Scientist: How does the starting design, a 67-residue minibinder, sit on FabG, the 3-oxoacyl-[acyl-carrier-protein] reductase of Stomatobaculum longum?

Target: MIGNKRGNIINISSMWGNLGASCEVLYSSSKGAINSFTKSLAKELAPSNIRVNAVAPGVINTDMNAWLSKEEREGLISEIPLGRLGNGEEVAKVVTFLASEDSSYVTGQIINVDGGLQ

Starting design: SMRYRVVTELFERKPVEYNLFVQAIIFKDEKTLVVIFFDKNEGIFKPYRITLGEDSYTITQIPFSEI

Modelled complex:
């Protein structure tokens, strides 16, 4: 990073879909800390031309979700304004946008990729 | 692109063990990423270096000093 000044850091500020139990409590605590860290680190590293952003994925369709019953899955989907789970490609598009020159003036930002879930 | 494919696979949990959760992605250059995972079983963070080739990639655990 230092040698070519093109570094990009994307923090993941959501534990949705990655945690098995008590997700709302851990999610809220971890998200707040990661978001604050993202903003502070972005300011610290900006003079070095390193951008720092965060992506907060919602519920992503993964092999881990295969453990959920039909009722549990439908319950999760009912909470999502777009009415479906996301996929890895939808998150990756935002991450790679944040890693590219197309986002050269974007730093210190937290972007939810969650179908409106919040 | 290989960058896009690797990132997609990270969020579909394909390239690593199920106990590893992505916490940060550091884009070092066009061919090198460092991904910080949280190991749910051990309760610690583990950095991995991903090196992109034309049609494949390698992924290797590294010490924090090599990030």
């Amino acid at each position: 990073m230092i040698g070519n000044k093109r570094g990009n850091i994307i923090n993941i500020s959501s534990m949705w879909g990655n945690l098995g139990a008590s997700c709302e409590v851990l999610y809220s605590s971890s998200k707040g800390a990661i978001n604050s860290f993202t903003k502070s680190l972005a300011k610290e590293l900006a003079p070095s031309n390193i951008r720092v952003n965060a992506v907060a994925p919602g519920v992503i369709n993964t092999d881990m979700n295969a453990w959920l019953s039909k009722e549990e899955r439908e319950g999760l989907i009912s909470e999502i304004p777009l009415g479906r789970l996301g996929n890895g490609e939808e998150v990756a598009k935002v991450v790679t946008f944040l890693a590219s020159e197309d986002s050269s003036y974007v730093t210190g930002q937290i972007i939810n990729v969650d179908g409106g879930l919040q | 692109s290989m960058r896009y494919r690797v990132v997609t696979e990270l969020f579909e949990r394909k390239p690593v063990e199920y106990n590893l959760f992505v916490q940060a992605i550091i884009f070092k250059d066009e061919k090198t990423l460092v991904v910080i995972f949280f190991d749910k079983n051990e309760g610690i963070f583990k950095p991995y270096r991903i090196t992109l080739g034309e049609d494949s990639y390698t992924i290797t655990q590294i010490p924090f000093s090599e990030i």

Colleague: Its first strand pairs with the target's backbone at Asn8, Ile10 and Ile12, while its first helix lies along the target helix spanning Gly88 to Ala99. All structures and binding changes here are computed, not measured.

Scientist: Are glutamate 12 to aspartate and glutamate 30 to alanine a predicted improvement or regression?

Colleague: A regression. The shorter Asp12, in the helix, hardly reaches target Gly88, and loop residue 30 loses its salt bridge to target Arg6. Either could matter.

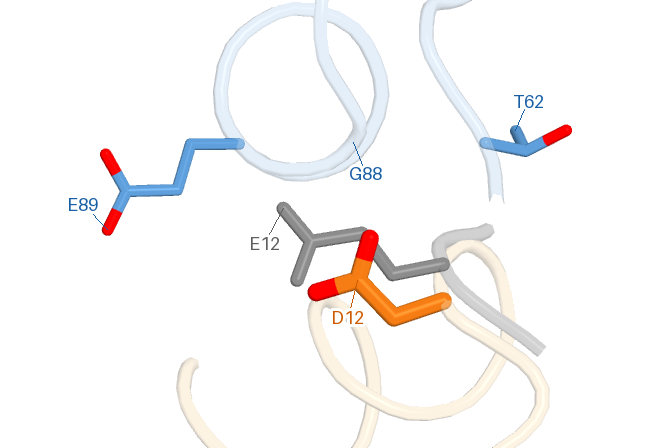
Glutamate 12 to aspartate near target Gly88 and Glu89, with the old side chain gray, the new orange and the target blue. The close-ups each come from a single predicted structure, whose polar contacts are dashed; the text follows the consensus of the predictions, so the two can differ.

Scientist: What would you expect from isoleucine 25 to methionine, isoleucine 26 to phenylalanine and glutamate 30 to glutamine?

Colleague: Much weaker predicted binding. The strand pairing survives, but Phe26 loses target Met1, and neutral Gln30 cannot keep the salt bridge.

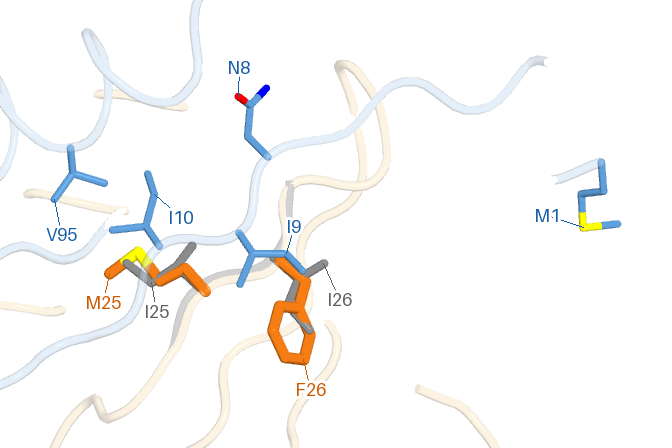
Isoleucine 25 to methionine and isoleucine 26 to phenylalanine, near target Met1, Ile9 and Ile10.

Scientist: True or false: predictions favor phenylalanine 11 to leucine, phenylalanine 21 to tyrosine and isoleucine 25 to valine.

Colleague: False; they disfavor them. The smaller Leu11 gains target Ala92 but loses Ile12 and Val95, perhaps underfilling that hydrophobic patch. Strand residue 21 leaves target Asn18, and the binder shifts.

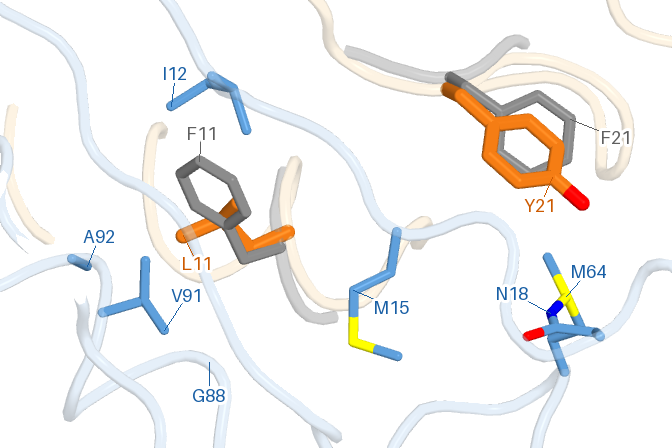
Phenylalanine 11 to leucine and phenylalanine 21 to tyrosine, near target Ile12, Asn18 and Val91.

Scientist: Tighter or looser after valine 7 to methionine and isoleucine 26 to leucine?

Colleague: Looser, as modelled. Met7 loses target Thr96, and Leu26 only grazes target Met1 and Ile9. Compact, beta-branched side chains may fit better.

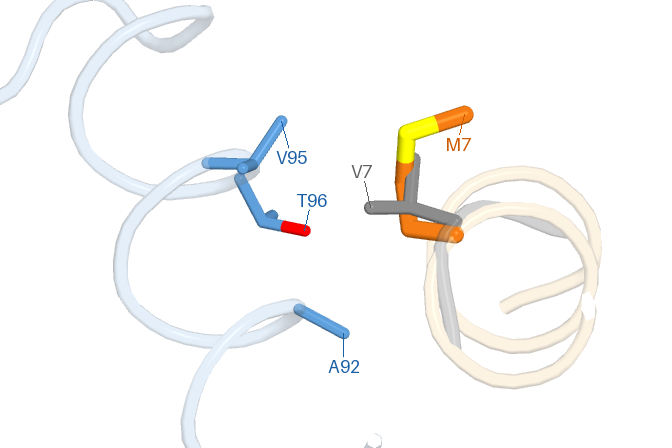
Valine 7 to methionine beside target Ala92, Val95 and Thr96.

Scientist: I can only afford improvements. Do tyrosine 4 to tryptophan and aspartate 29 to glutamate qualify?

Colleague: They don't; predicted binding falls. The bulkier Trp4 trades target Thr96 for Glu89, and Glu29 loses a faint touch on target Asn4. New hydrogen bonds from binder Glu12 apparently don't compensate.

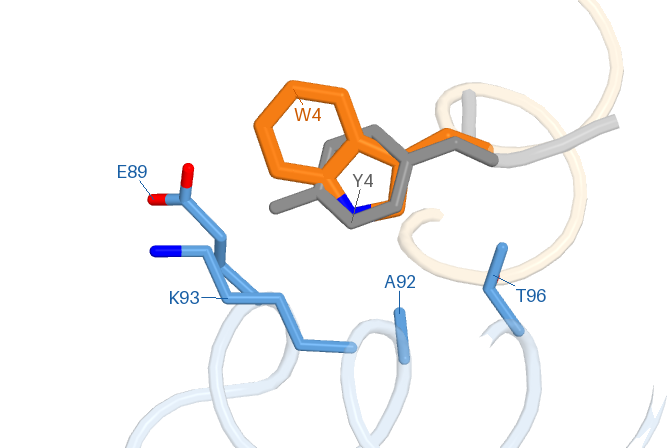
Tyrosine 4 to tryptophan near target Glu89, Ala92, Lys93 and Thr96.

Scientist: Do glutamine 23 to methionine and phenylalanine 27 to leucine improve on the incumbent, our best so far?

Colleague: No, they are a large predicted regression. Both keep their strand pairing, and Met23 gains target Tyr27, but Leu27 loses the ring's hydrophobic contact with target Ile10 and Val95.

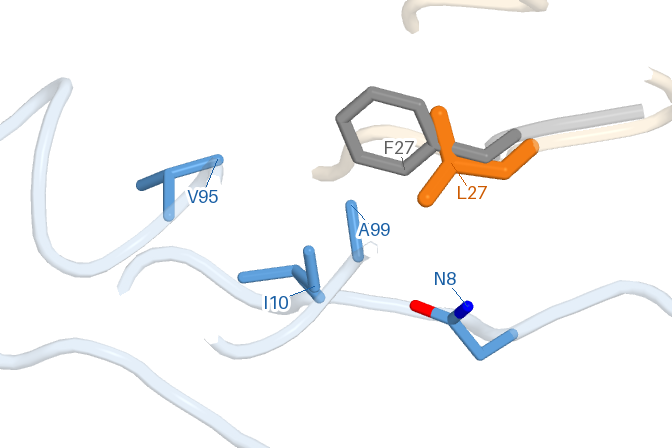
Phenylalanine 27 to leucine near target Asn8, Ile10, Val95 and Ala99.

Scientist: What should phenylalanine 21 to glutamate and phenylalanine 27 to alanine do?

Colleague: Probably nothing to predicted binding. Glu21 leaves target Asn18, and Ala27 also loses target Ile10 and Val95, so lost packing alone cannot explain the leucine design. New hydrogen bonds from binder Glu12 might compensate, but the contacts don't settle it.

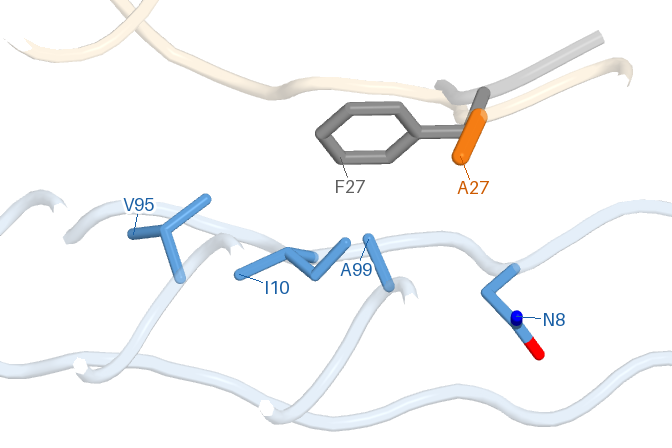
Phenylalanine 27 to alanine near target Ile10, Val95 and Ala99.

Scientist: True or false: phenylalanine 21 to tyrosine with alanine 24 to histidine would favor binding.

Colleague: False; predicted binding is about level. Tyr21 keeps target Asn18 here, and the strand's His24 hydrogen-bonds to target Asn11, while binder Arg13 loses target Met64.

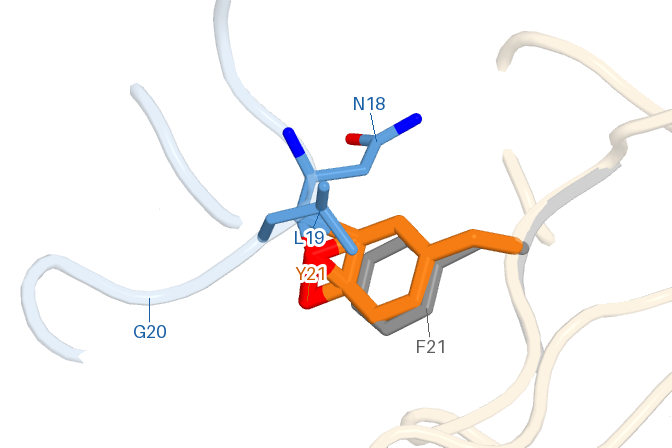
Phenylalanine 21 to tyrosine beside target Asn18.

Scientist: Tighter or looser after arginine 3 to glutamine, valine 6 to phenylalanine and valine 22 to proline?

Colleague: Tighter in the prediction, so this becomes the incumbent. Pro22 keeps target Ile12 and adds Met15 and a backbone hydrogen bond to Tyr27. Its rigid ring may help seat the strand. The helix's Gln3 and Phe6 make little or no contact, though no mutation is isolated.

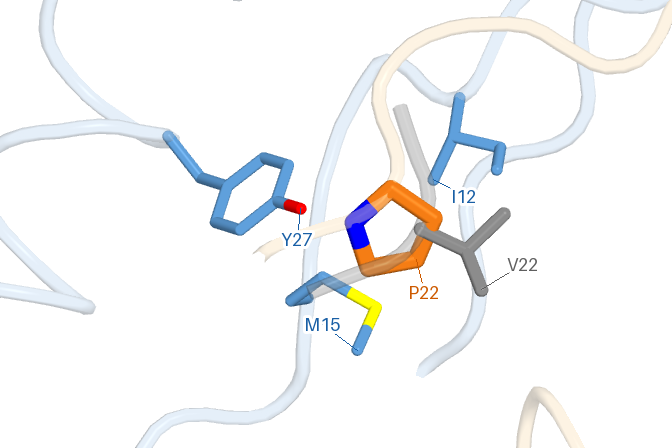
Valine 22 to proline near target Ile12, Met15 and Tyr27.

Scientist: Do isoleucine 26 to aspartate and phenylalanine 27 to leucine merit my budget?

Colleague: No; predicted binding drops sharply. Charged Asp26 abandons hydrophobic target Ile9, and Leu27 again loses target Ile10 and Val95.

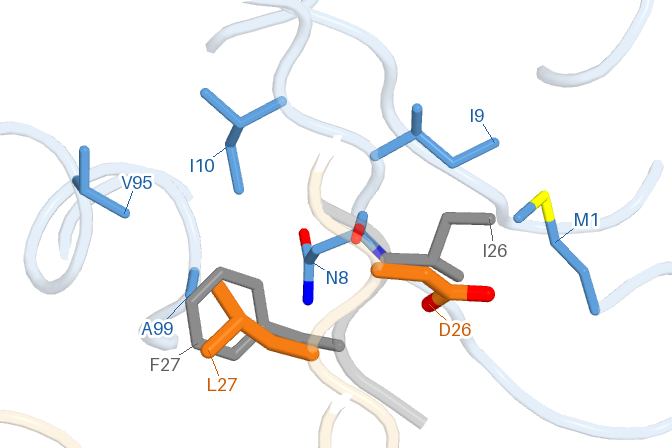
Isoleucine 26 to aspartate and phenylalanine 27 to leucine, near target Ile9, Ile10 and Val95.

Scientist: Improvement or regression with tyrosine 4 to leucine and threonine 32 to arginine?

Colleague: A predicted improvement, and both carry forward. Leu4 keeps target Ala92 and Lys93 but releases Glu89 and Thr96. Position 32, on the second strand, stays clear of the target. Leucine may suit the helix better, but the contacts don't explain the gain.

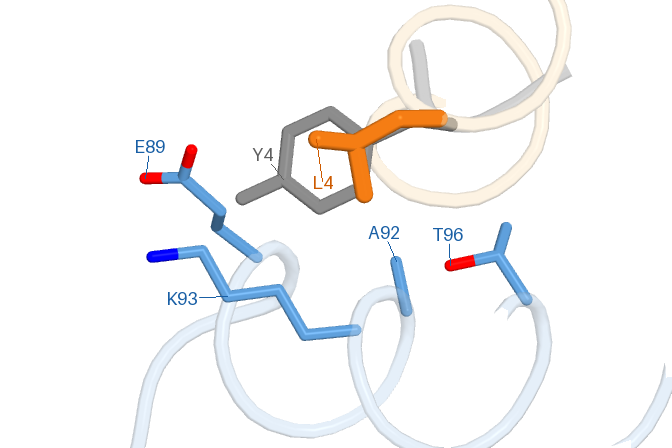
Tyrosine 4 to leucine near target Ala92 and Lys93.

Scientist: What do you expect of valine 7 to lysine and phenylalanine 45 to methionine?

Colleague: Greatly weakened binding, as computed. Lys7 hydrogen-bonds to target Thr96 but loses Val95, plausibly putting charge on a hydrophobic patch. Met45, on the third strand, loses only a glancing contact with target Tyr27.

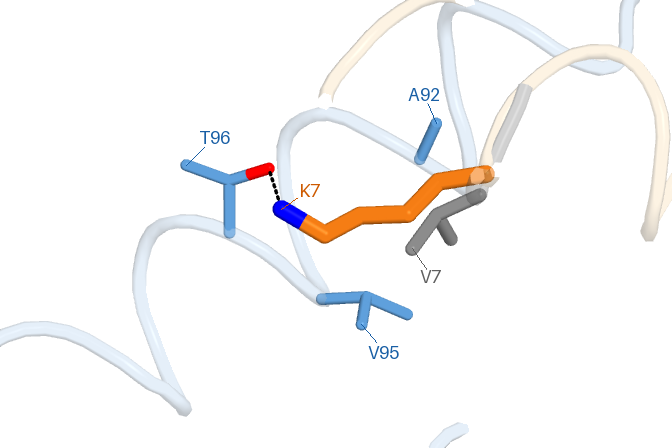
Valine 7 to lysine near target Ala92, Val95 and Thr96.

Scientist: True or false: lysine 28 to isoleucine and phenylalanine 45 to tyrosine would beat the incumbent.

Colleague: False; they are predicted to match it. Ile28, on the first strand, gains packing against target Arg6, and Tyr45 makes no lasting contact. Both seem peripheral.

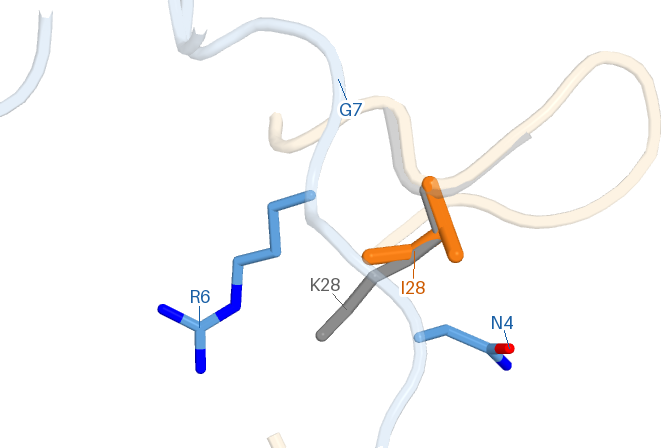
Lysine 28 to isoleucine beside target Arg6.

Scientist: Tighter or looser after leucine 4 to glutamate, glutamate 12 to leucine and phenylalanine 21 to methionine?

Colleague: Looser, by prediction. Glu4 swaps target Ala92 and Lys93 for Thr96, and Leu12 swaps target Gly88 for Thr62. Losing those helix contacts may outweigh Met21's new packing against target Cys23 and Tyr27.

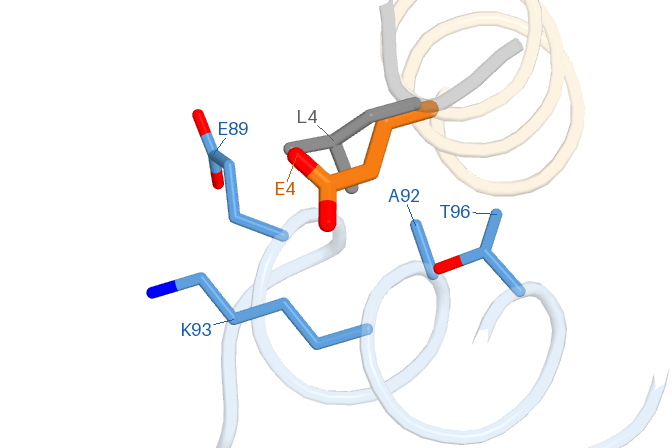
Leucine 4 to glutamate near target Ala92, Lys93 and Thr96.

Scientist: Are glutamine 23 to methionine and lysine 28 to arginine worth paying for?

Colleague: No; predicted binding is flat. Met23 matches glutamine's contacts with target Ile12 and Tyr27, and Arg28 merely brushes target Lys5 and Arg6. This suggests Leu27 was the costlier mutation when paired with Met23 earlier.

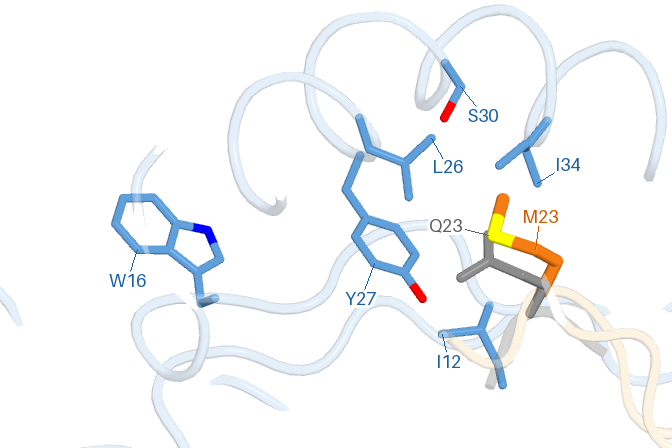
Glutamine 23 to methionine near target Ile12 and Tyr27.

Scientist: Are isoleucine 26 to methionine and phenylalanine 38 to isoleucine an improvement or a regression?

Colleague: Neither; the design is predicted on par. Flexible, hydrophobic Met26 still covers target Ile9, so branching seems inessential there. Ile38, on the second strand, loses target Cys23 without evident cost.

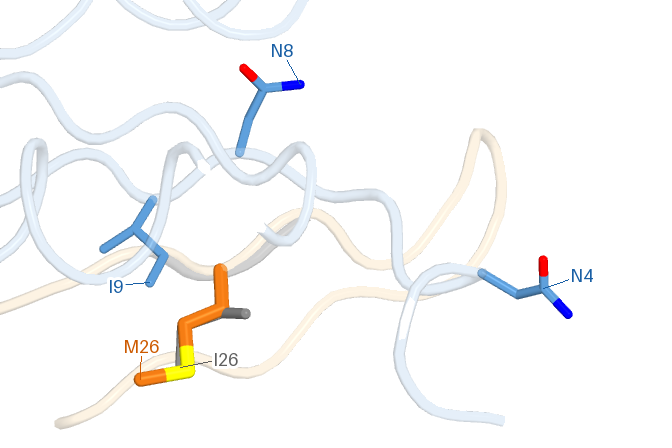
Isoleucine 26 to methionine beside target Ile9.

Scientist: Which design is best overall?

Colleague: The one carrying Gln3, Leu4, Phe6, Pro22 and Arg32, predicted to bind far better than the start, with a confidently modelled interface.

Final design: SMQLRFVTELFERKPVEYNLFPQAIIFKDEKRLVVIFFDKNEGIFKPYRITLGEDSYTITQIPFSEI

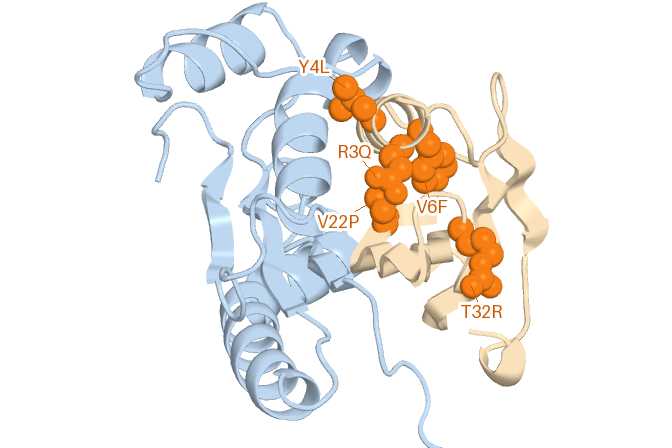
The final complex, with the target pale blue, the binder pale orange and changed side chains as orange spheres.

Scientist: So what does this target want?

Colleague: The predictions favor backbone pairing from binder positions 23, 25 and 27, with hydrophobic packing alongside: Pro22 on target Ile12, and isoleucine or methionine at 26 on target Ile9. In the helix, they favor Leu4 and compact Val7 against target Ala92, aromatic Phe11 across target Ile12, Val91 and Val95, and Glu12 by target Gly88. Phenylalanine is the safest choice at 27, though one alanine design holds level.

They disfavor designs with leucine at 27, charge at 4, 7 or 26, tryptophan at 4, methionine at 7, leucine or phenylalanine at 26, or Glu30 replaced. Since mutations always come in groups, each single-position preference remains an inference.